Design review of a minibinder against a Nostocales superoxide dismutase domain protein

The target is a superoxide dismutase copper/zinc binding domain-containing protein from Nostocales, or possibly one domain of it: MVLVCELAWGKPSVQPNLLQAQARIAGTGINGVLILTQEGNESVRIRGHIQGNPDKLTPGLHGFHIHSVGVCEPNAQPPFVTSGGHFDPGPSGSELPVEAKHPYHVGDLPNLVVDGQGNAIYDAVTDKVTLSDGLFSLFDSNGSAFIIHQLPDKQQANGTAADAGGGRIACGVITRNI

The starting binder has 65 residues: DEFDEMEEFKDNPVFKNFRKDFPKSLKYQYKIEKEDNPDITFEEYKKMYLGIFKNFLELRKKFQQ

Modelled complex:
Amino acid sequence: MVLVCELAWGKPSVQPNLLQAQARIAGTGINGVLILTQEGNESVRIRGHIQGNPDKLTPGLHGFHIHSVGVCEPNAQPPFVTSGGHFDPGPSGSELPVEAKHPYHVGDLPNLVVDGQGNAIYDAVTDKVTLSDGLFSLFDSNGSAFIIHQLPDKQQANGTAADAGGGRIACGVITRNI
Amino acid sequence: DEFDEMEEFKDNPVFKNFRKDFPKSLKYQYKIEKEDNPDITFEEYKKMYLGIFKNFLELRKKFQQ
Repeated sequence: MVLVCELAWGKPSVQPNLLQAQARIAGTGINGVLILTQEGNESVRIRGHIQGNPDKLTPGLHGFHIHSVGVCEPNAQPPFVTSGGHFDPGPSGSELPVEAKHPYHVGDLPNLVVDGQGNAIYDAVTDKVTLSDGLFSLFDSNGSAFIIHQLPDKQQANGTAADAGGGRIACGVITRNI
Repeated sequence: DEFDEMEEFKDNPVFKNFRKDFPKSLKYQYKIEKEDNPDITFEEYKKMYLGIFKNFLELRKKFQQ
């Protein structure tokens, strides 16, 4: 048996199991990077910076979601439709009555807030998805992608497409850092 | 003013930028919303828009952003 001594000055730190992923966000006049982290099967933290032309990534609130297919096709009709619907593997996979629950889908996130220069700093936490394996993993057979919408997500279960954010203006495939 | 219910966030950088840009962003997004929802008034949309932003700030506070 070969004994491996790994000594650091002071006490060695025990790192929790850290999972990481990233997404490069792209759209017409829009770009950014989001980093996802998960420690010890806990919540997923999503942090990053999105920037764009203020005529494209307009100042104000934009719906922001994880979608169920890890594909970004800007030339699809409508743009980015091939990312599928909002990420929600179940067990219901369906909307619950509005009175019983606040959100709609497990992949629904707080709105992106864009300033007058077309910049948004994002930092949110969700406990509804995982980077680790499991039913709610972002790395299932279809993968997953971020979508930025043109309009605010009103966060209402019985709304129209516009109430959930409307058109898709930017997309980023979520890729695992192992 | 429209931000009275958000006074606790007055020093938050996201709040300050949103407030500064609010007249422009509200007008622009109301125009787009009205295409899909032609009966909505500006005042109804403004109230809803501020409510969504306030909720965003409350959620961000919980995560120490």

The site is mostly loops, including target residues T58 to H62, D108 to G116 and Q150 to Q156, together with strand residues between I121 and T126. The binder has two main helices. Each design modifies the best one so far, called the incumbent. None of these binders has been made or assayed, so all structures and outcomes are computed.

The first design is S25L/N55D, with one change in each helix. The starting binder has no reliable placement on the target, so neither old residue has known contacts. Predicted affinity comes out behind the incumbent's. The variant cannot be placed either, which leaves the loss unexplained.

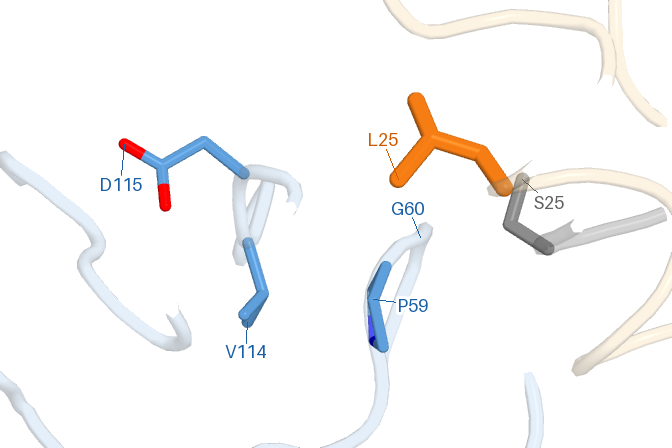
S25L with target P59, G60, V114 and D115; in close-ups the old side chain is gray, the new one orange and target residues blue. Dashes in these pictures mark polar contacts in a single prediction; some don't hold up in repeat predictions, and the text doesn't count them.

D21R/F63Y reverses a charge in helix 1 and adds a hydroxyl to a ring in helix 2, again with no contacts to go on. The variant is predicted to bind less strongly than the incumbent. Its position on the target remains uncertain, and both changes are dropped.

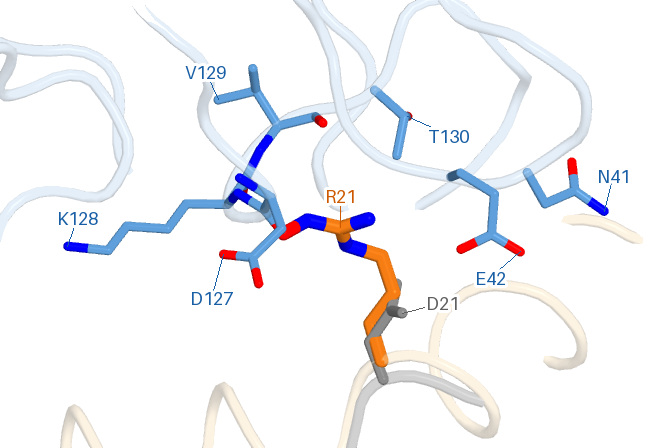
D21R with target N41, E42 and D127 to T130, the old binder overlaid on the new pose.

I52S/F56Q replaces two hydrophobic residues in helix 2 of the starting binder with polar ones. Following these changes, the binder is expected to hold the target more weakly. No dependable complex emerges to show why.

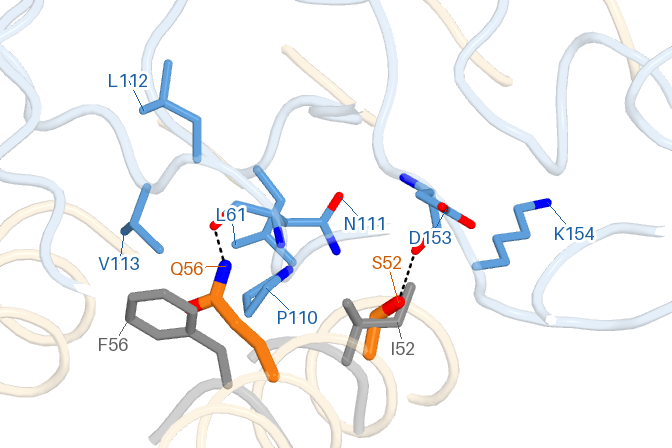
I52S and F56Q with target L61, P110 to V113, D153 and K154.

Q29R/N55T puts a positive charge in helix 1 and a branched side chain in helix 2. In this variant the modelled interaction is weakened. The binder still has no settled position, and the starting sequence remains the incumbent.

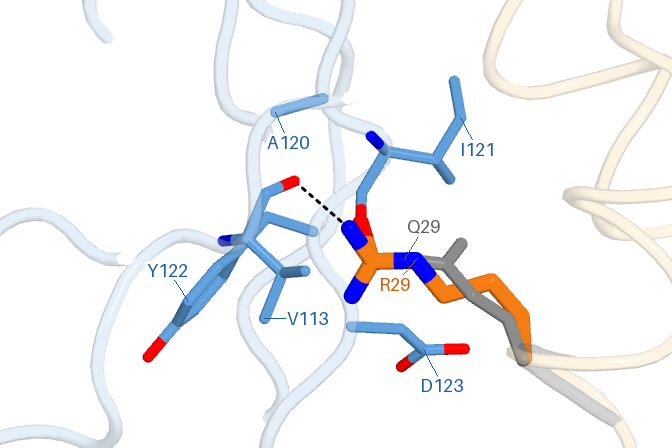
Q29R with target V113 and A120 to D123, the old binder overlaid on the new pose.

Y30L/F56N removes an aromatic ring from each helix, neither with a known partner. The model says the pair strengthens the interface, and this design becomes the incumbent. The binder now has a defined position: its N56 rests against target P110 and N111 and hydrogen-bonds to the N111 backbone, while its L30 makes no lasting contact. A smaller polar residue at 56 plausibly suits this loop, though glutamine there did not help alongside I52S, and L30 could act through the fold.

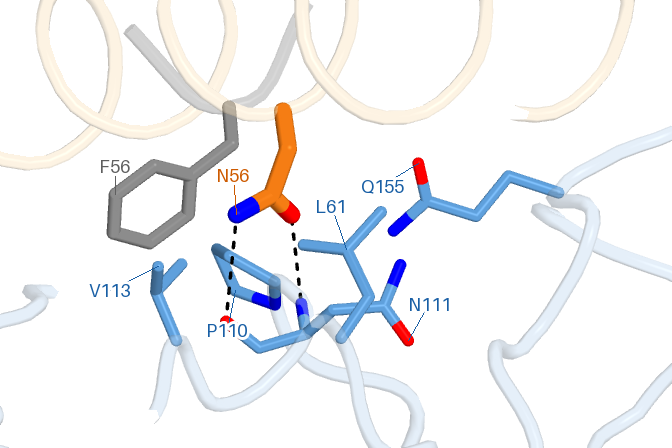
F56N with target L61, P110, N111, V113 and Q155.

I32V/N56S shortens binder I32, which lies against target Q150 and L151, and the new N56 beside target P110 and N111. The predicted verdict is highly beneficial, and both changes carry forward. V32 keeps the same partners, while S56 only grazes target N111 and Q155. Binder K24 and Y28 now reach target P59, and K24 bonds to the backbone of target G116, although some contacts go, including a salt bridge from binder E33 to target K154. Less bulk may let helix 1 settle differently, but neither change can be credited alone.

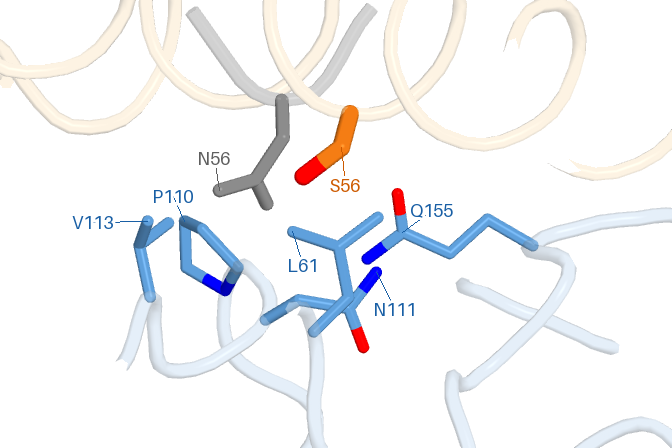
N56S with target L61, P110, N111, V113 and Q155.

Y49W/F63L alters two rings in helix 2. Y49 sits against target L61 and P152 and hydrogen-bonds to the L61 backbone; F63 covers target L109, P110 and T126 and shares a backbone hydrogen bond with V125. Computed affinity falls far behind the incumbent's. W49 touches target G60 and L61, and L63 touches target P110, T126 and K128, but neither keeps its hydrogen bond. The missing tyrosine hydroxyl, the smaller hydrophobic surface at 63, or both could be responsible.

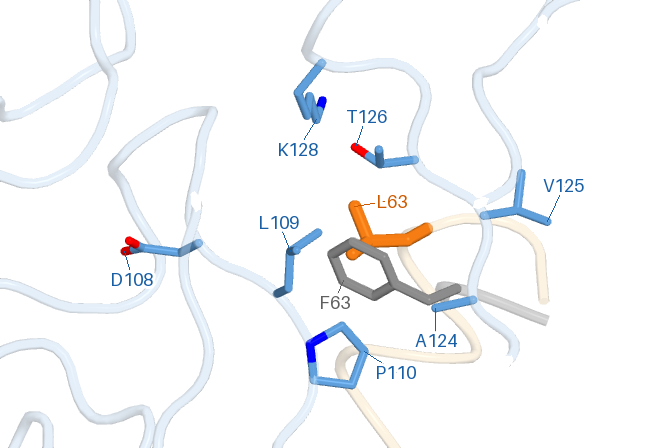
F63L with target D108 to P110, A124 to T126 and K128.

Y49T/Q65N shrinks the same tyrosine and the terminal Q65, which meets target P110 and Y122 to A124 and bonds to the D123 backbone. This variant is predicted to bind far less strongly than the incumbent. It has no trustworthy placement. Threonine is probably too short to span target L61 and P152, though the shorter terminal side chain may also contribute.

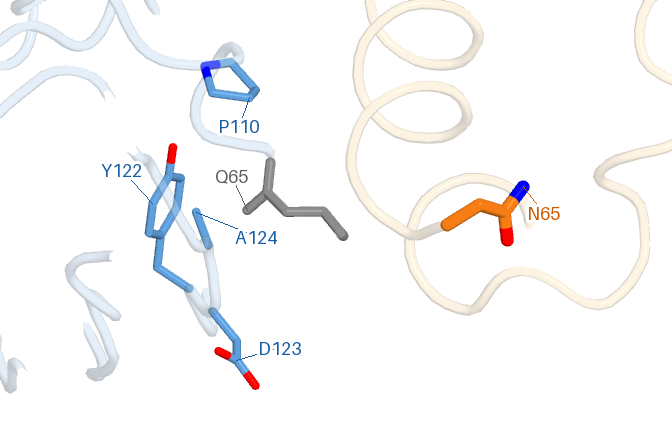
Q65N with target P110 and Y122 to A124, the variant overlaid on the earlier design's pose.

D21S/Q29L changes two polar residues in helix 1. D21 lies by target D115 and G116 and bonds to the G116 backbone, while Q29 hydrogen-bonds to target T58, H62 and the L61 backbone. After these changes, expected binding is much weaker, and the complex is no longer well defined. Leucine cannot supply glutamine's side-chain hydrogen bonds, a likely cost that cannot be separated from that of D21S.

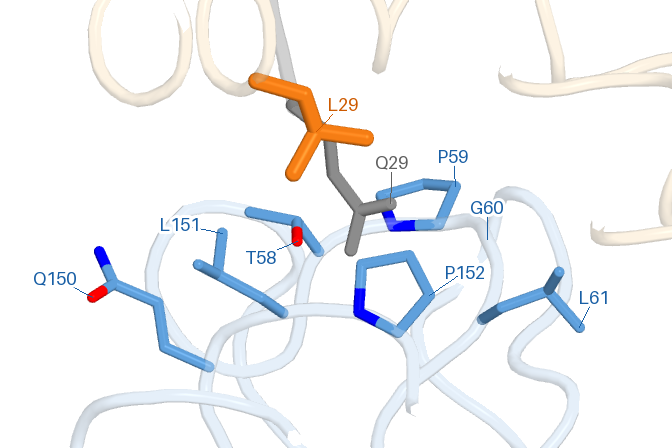
Q29L with target T58 to L61 and Q150 to P152.

F18K/F53Y replaces two phenylalanines that both lean on target L61. The modelled interaction is greatly weakened, and the binder loses its defined position. Bringing a charge and a hydroxyl into a hydrophobic cluster could disturb the interface, the packing between the helices, or both.

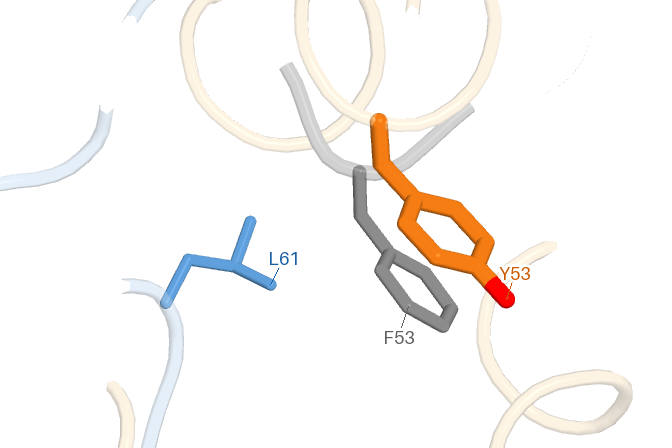
F53Y with target L61, the variant overlaid on the earlier design's pose.

R60F exchanges a helix 2 arginine that contacts target P110 for an aromatic ring. According to the model, it greatly strengthens the interface, making a new incumbent. F60 itself only brushes target P110 and D123. Elsewhere binder P13 gains target I121 and binder F15 gains target V113, while binder F53 leaves target L61 and the C-terminal glutamines give up some contacts. The benefit belongs to this change but may be indirect, through a shift in how the binder sits. It comes despite binder D21 approaching the like charge of target D115.

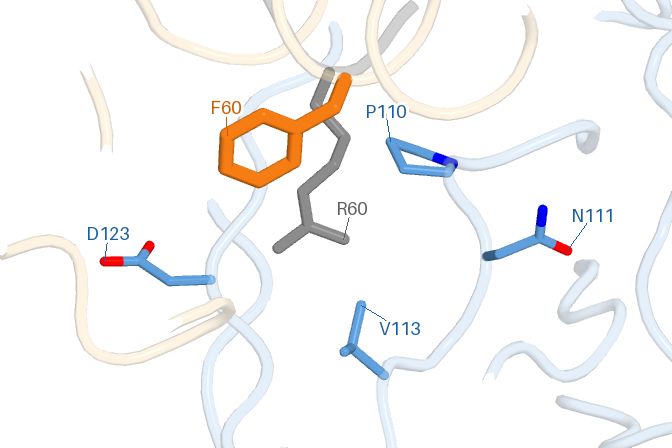
R60F with target P110, N111, V113 and D123.

P13V/S25D alters the loop proline beside target I121, and S25, which touches target P59 and bonds to the backbone of P59 and G60. The computed verdict is strongly detrimental, with no reliable complex. A carboxylate may be poorly tolerated so near backbone carbonyls, and losing proline may loosen the binder's loop.

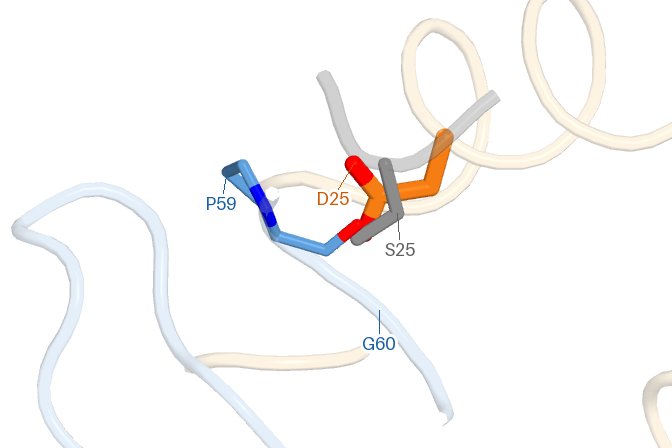
S25D with target P59 and G60.

F18A/F63L trims F18, now against target L61 and V113, and F63, against target L109, P110, V125 and T126. Predicted affinity comes out far behind the incumbent's. A18 scarcely reaches target V113, and L63 retains only target P110 and T126, without the backbone bond. Both patches seem to favor a large ring, although neither change is tested alone.

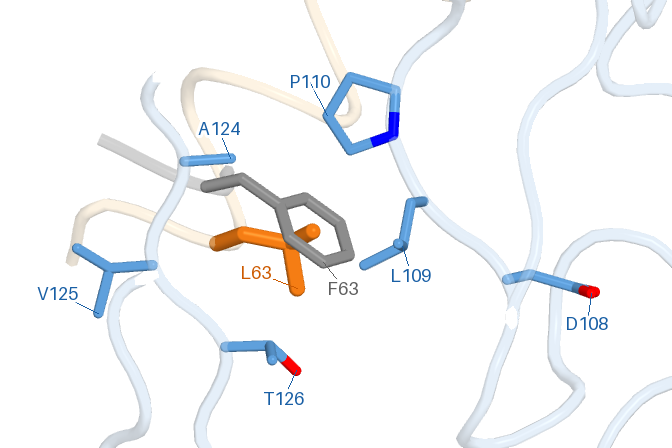
F63L with target D108 to P110 and A124 to T126.

N17Y enlarges a helix 1 residue that touches target D115. The variant is expected to bind much less strongly than the incumbent. Y17 spreads over target V113, V114 and D115 and bonds to the V113 backbone, but binder P13, F15 and Y28 lose target I121, V113 and P54 respectively. The ring appears to gain its local contacts by displacing others.

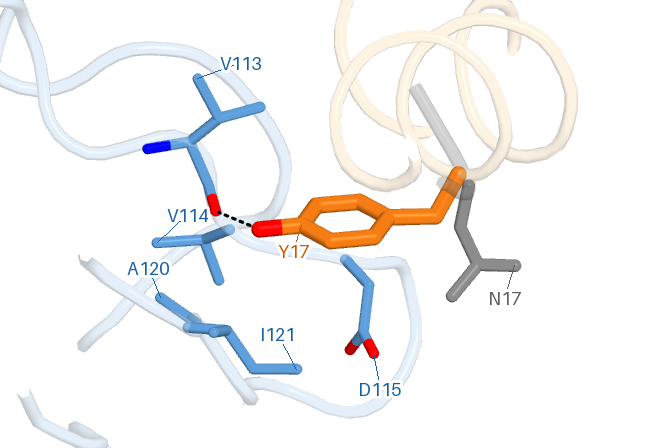
N17Y with target V113 to D115, A120 and I121.

E35D shortens a helix 1 acid that has only a glancing contact with target Q150. Following this change, predicted binding is about as strong as before, and the incumbent stays. D35 has no persistent partner, which suggests that this peripheral contact matters little.

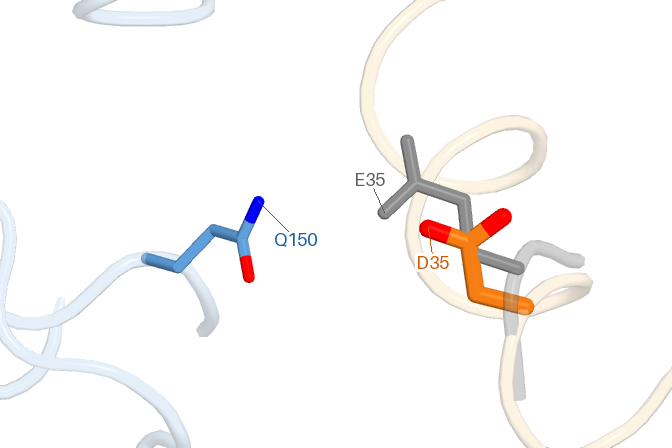
E35D with target Q150.

S25M puts a long, nonpolar side chain in place of the serine that bonds to the backbone of target P59 and G60. The modelled interaction is roughly preserved, and the change is not adopted. M25 lies against the same residues without the hydrogen bonds. Either those bonds are dispensable or the added packing makes up for them.

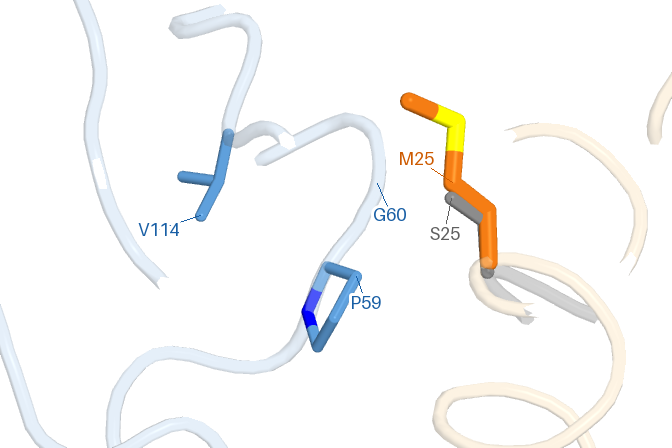
S25M with target P59, G60 and V114.

N17I makes the asparagine beside target D115 branched and hydrophobic. The model says this weakens the interface sharply. I17 still touches D115, but binder P13 and F15 again lose their partners, and binder S25 loses its bond to target G60. Together with N17Y, this suggests that a bulkier, less polar residue here unseats the preceding loop.

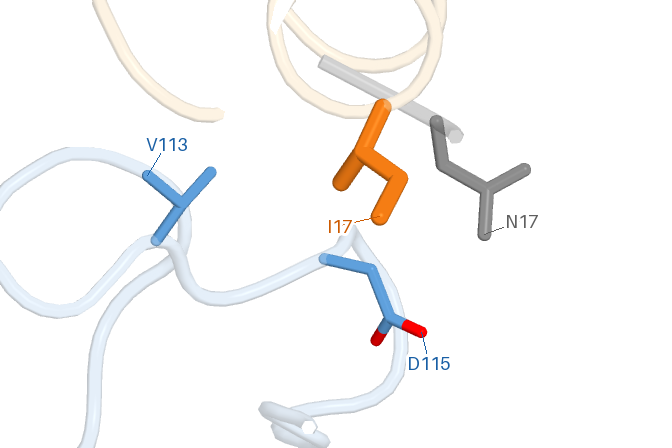
N17I with target V113 and D115.

L59Q/Q64Y changes L59, which rests on target Q155, and Q64, which only skims target D123. The predicted verdict is strongly detrimental. Q59 meets target H102 and Q155, and Y64 reaches target P110, yet the contacts of binder P13 and F15 disappear once more. Changes near the C-terminus may shift the whole binder, though which one does so is unresolved.

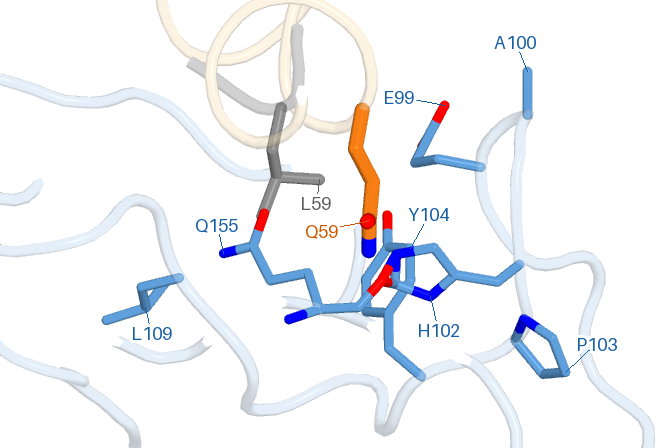
L59Q with target E99, A100, H102 to Y104, L109 and Q155.

The best design overall is the one produced by R60F. It carries Y30L/I32V/F56S/R60F relative to the start, is predicted to bind far better, and has a confidently modelled interface: DEFDEMEEFKDNPVFKNFRKDFPKSLKYQLKVEKEDNPDITFEEYKKMYLGIFKNSLELFKKFQQ

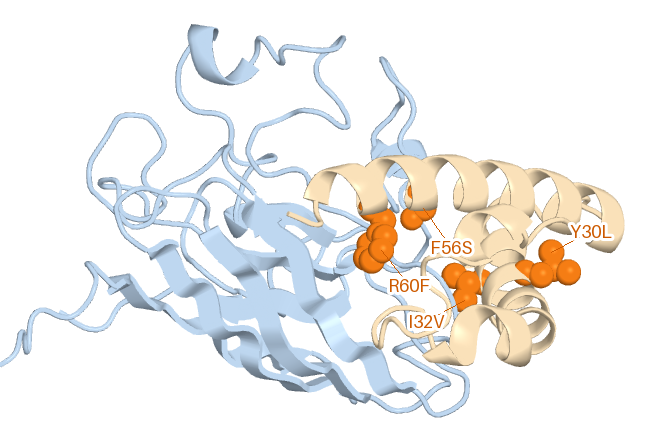
The final complex, with the target pale blue, the binder pale orange and side chains that differ from the start as orange spheres.

The predictions favor a binder that surrounds the target's T58 to H62 loop with both rings and hydrogen-bonding groups. Binder F18 and Y49 cover target L61, and binder Y28 lies over target P54, T58 and P59. The amide of binder Q29 and the tyrosine at 49 bond to the L61 backbone, while binder D21 and K24 bond to the backbone of target G116. Near the C-terminus, phenylalanine at 63 covers target L109 and P110 and pairs with the strand at V125. Support for these residues comes from modelled contacts and paired changes, so their individual worth is uncertain.

The predictions also favor modest side chains at binder positions 32 and 56, valine and serine together, and phenylalanine over arginine at 60. Asparagine is preferred at 17, apparently because it lets binder P13 and F15 stay on target I121 and V113. Position 35 tolerates a shorter acid, and position 25 accepts methionine, although designs with leucine or aspartate there fare worse.

They disfavor designs that replace the rings at 18, 49 or 63, remove the amide at 29, or put hydrophobic bulk at 17. Extra contacts at a changed residue are a poor guide to predicted binding on this target, so each change is best judged by what happens across the whole interface.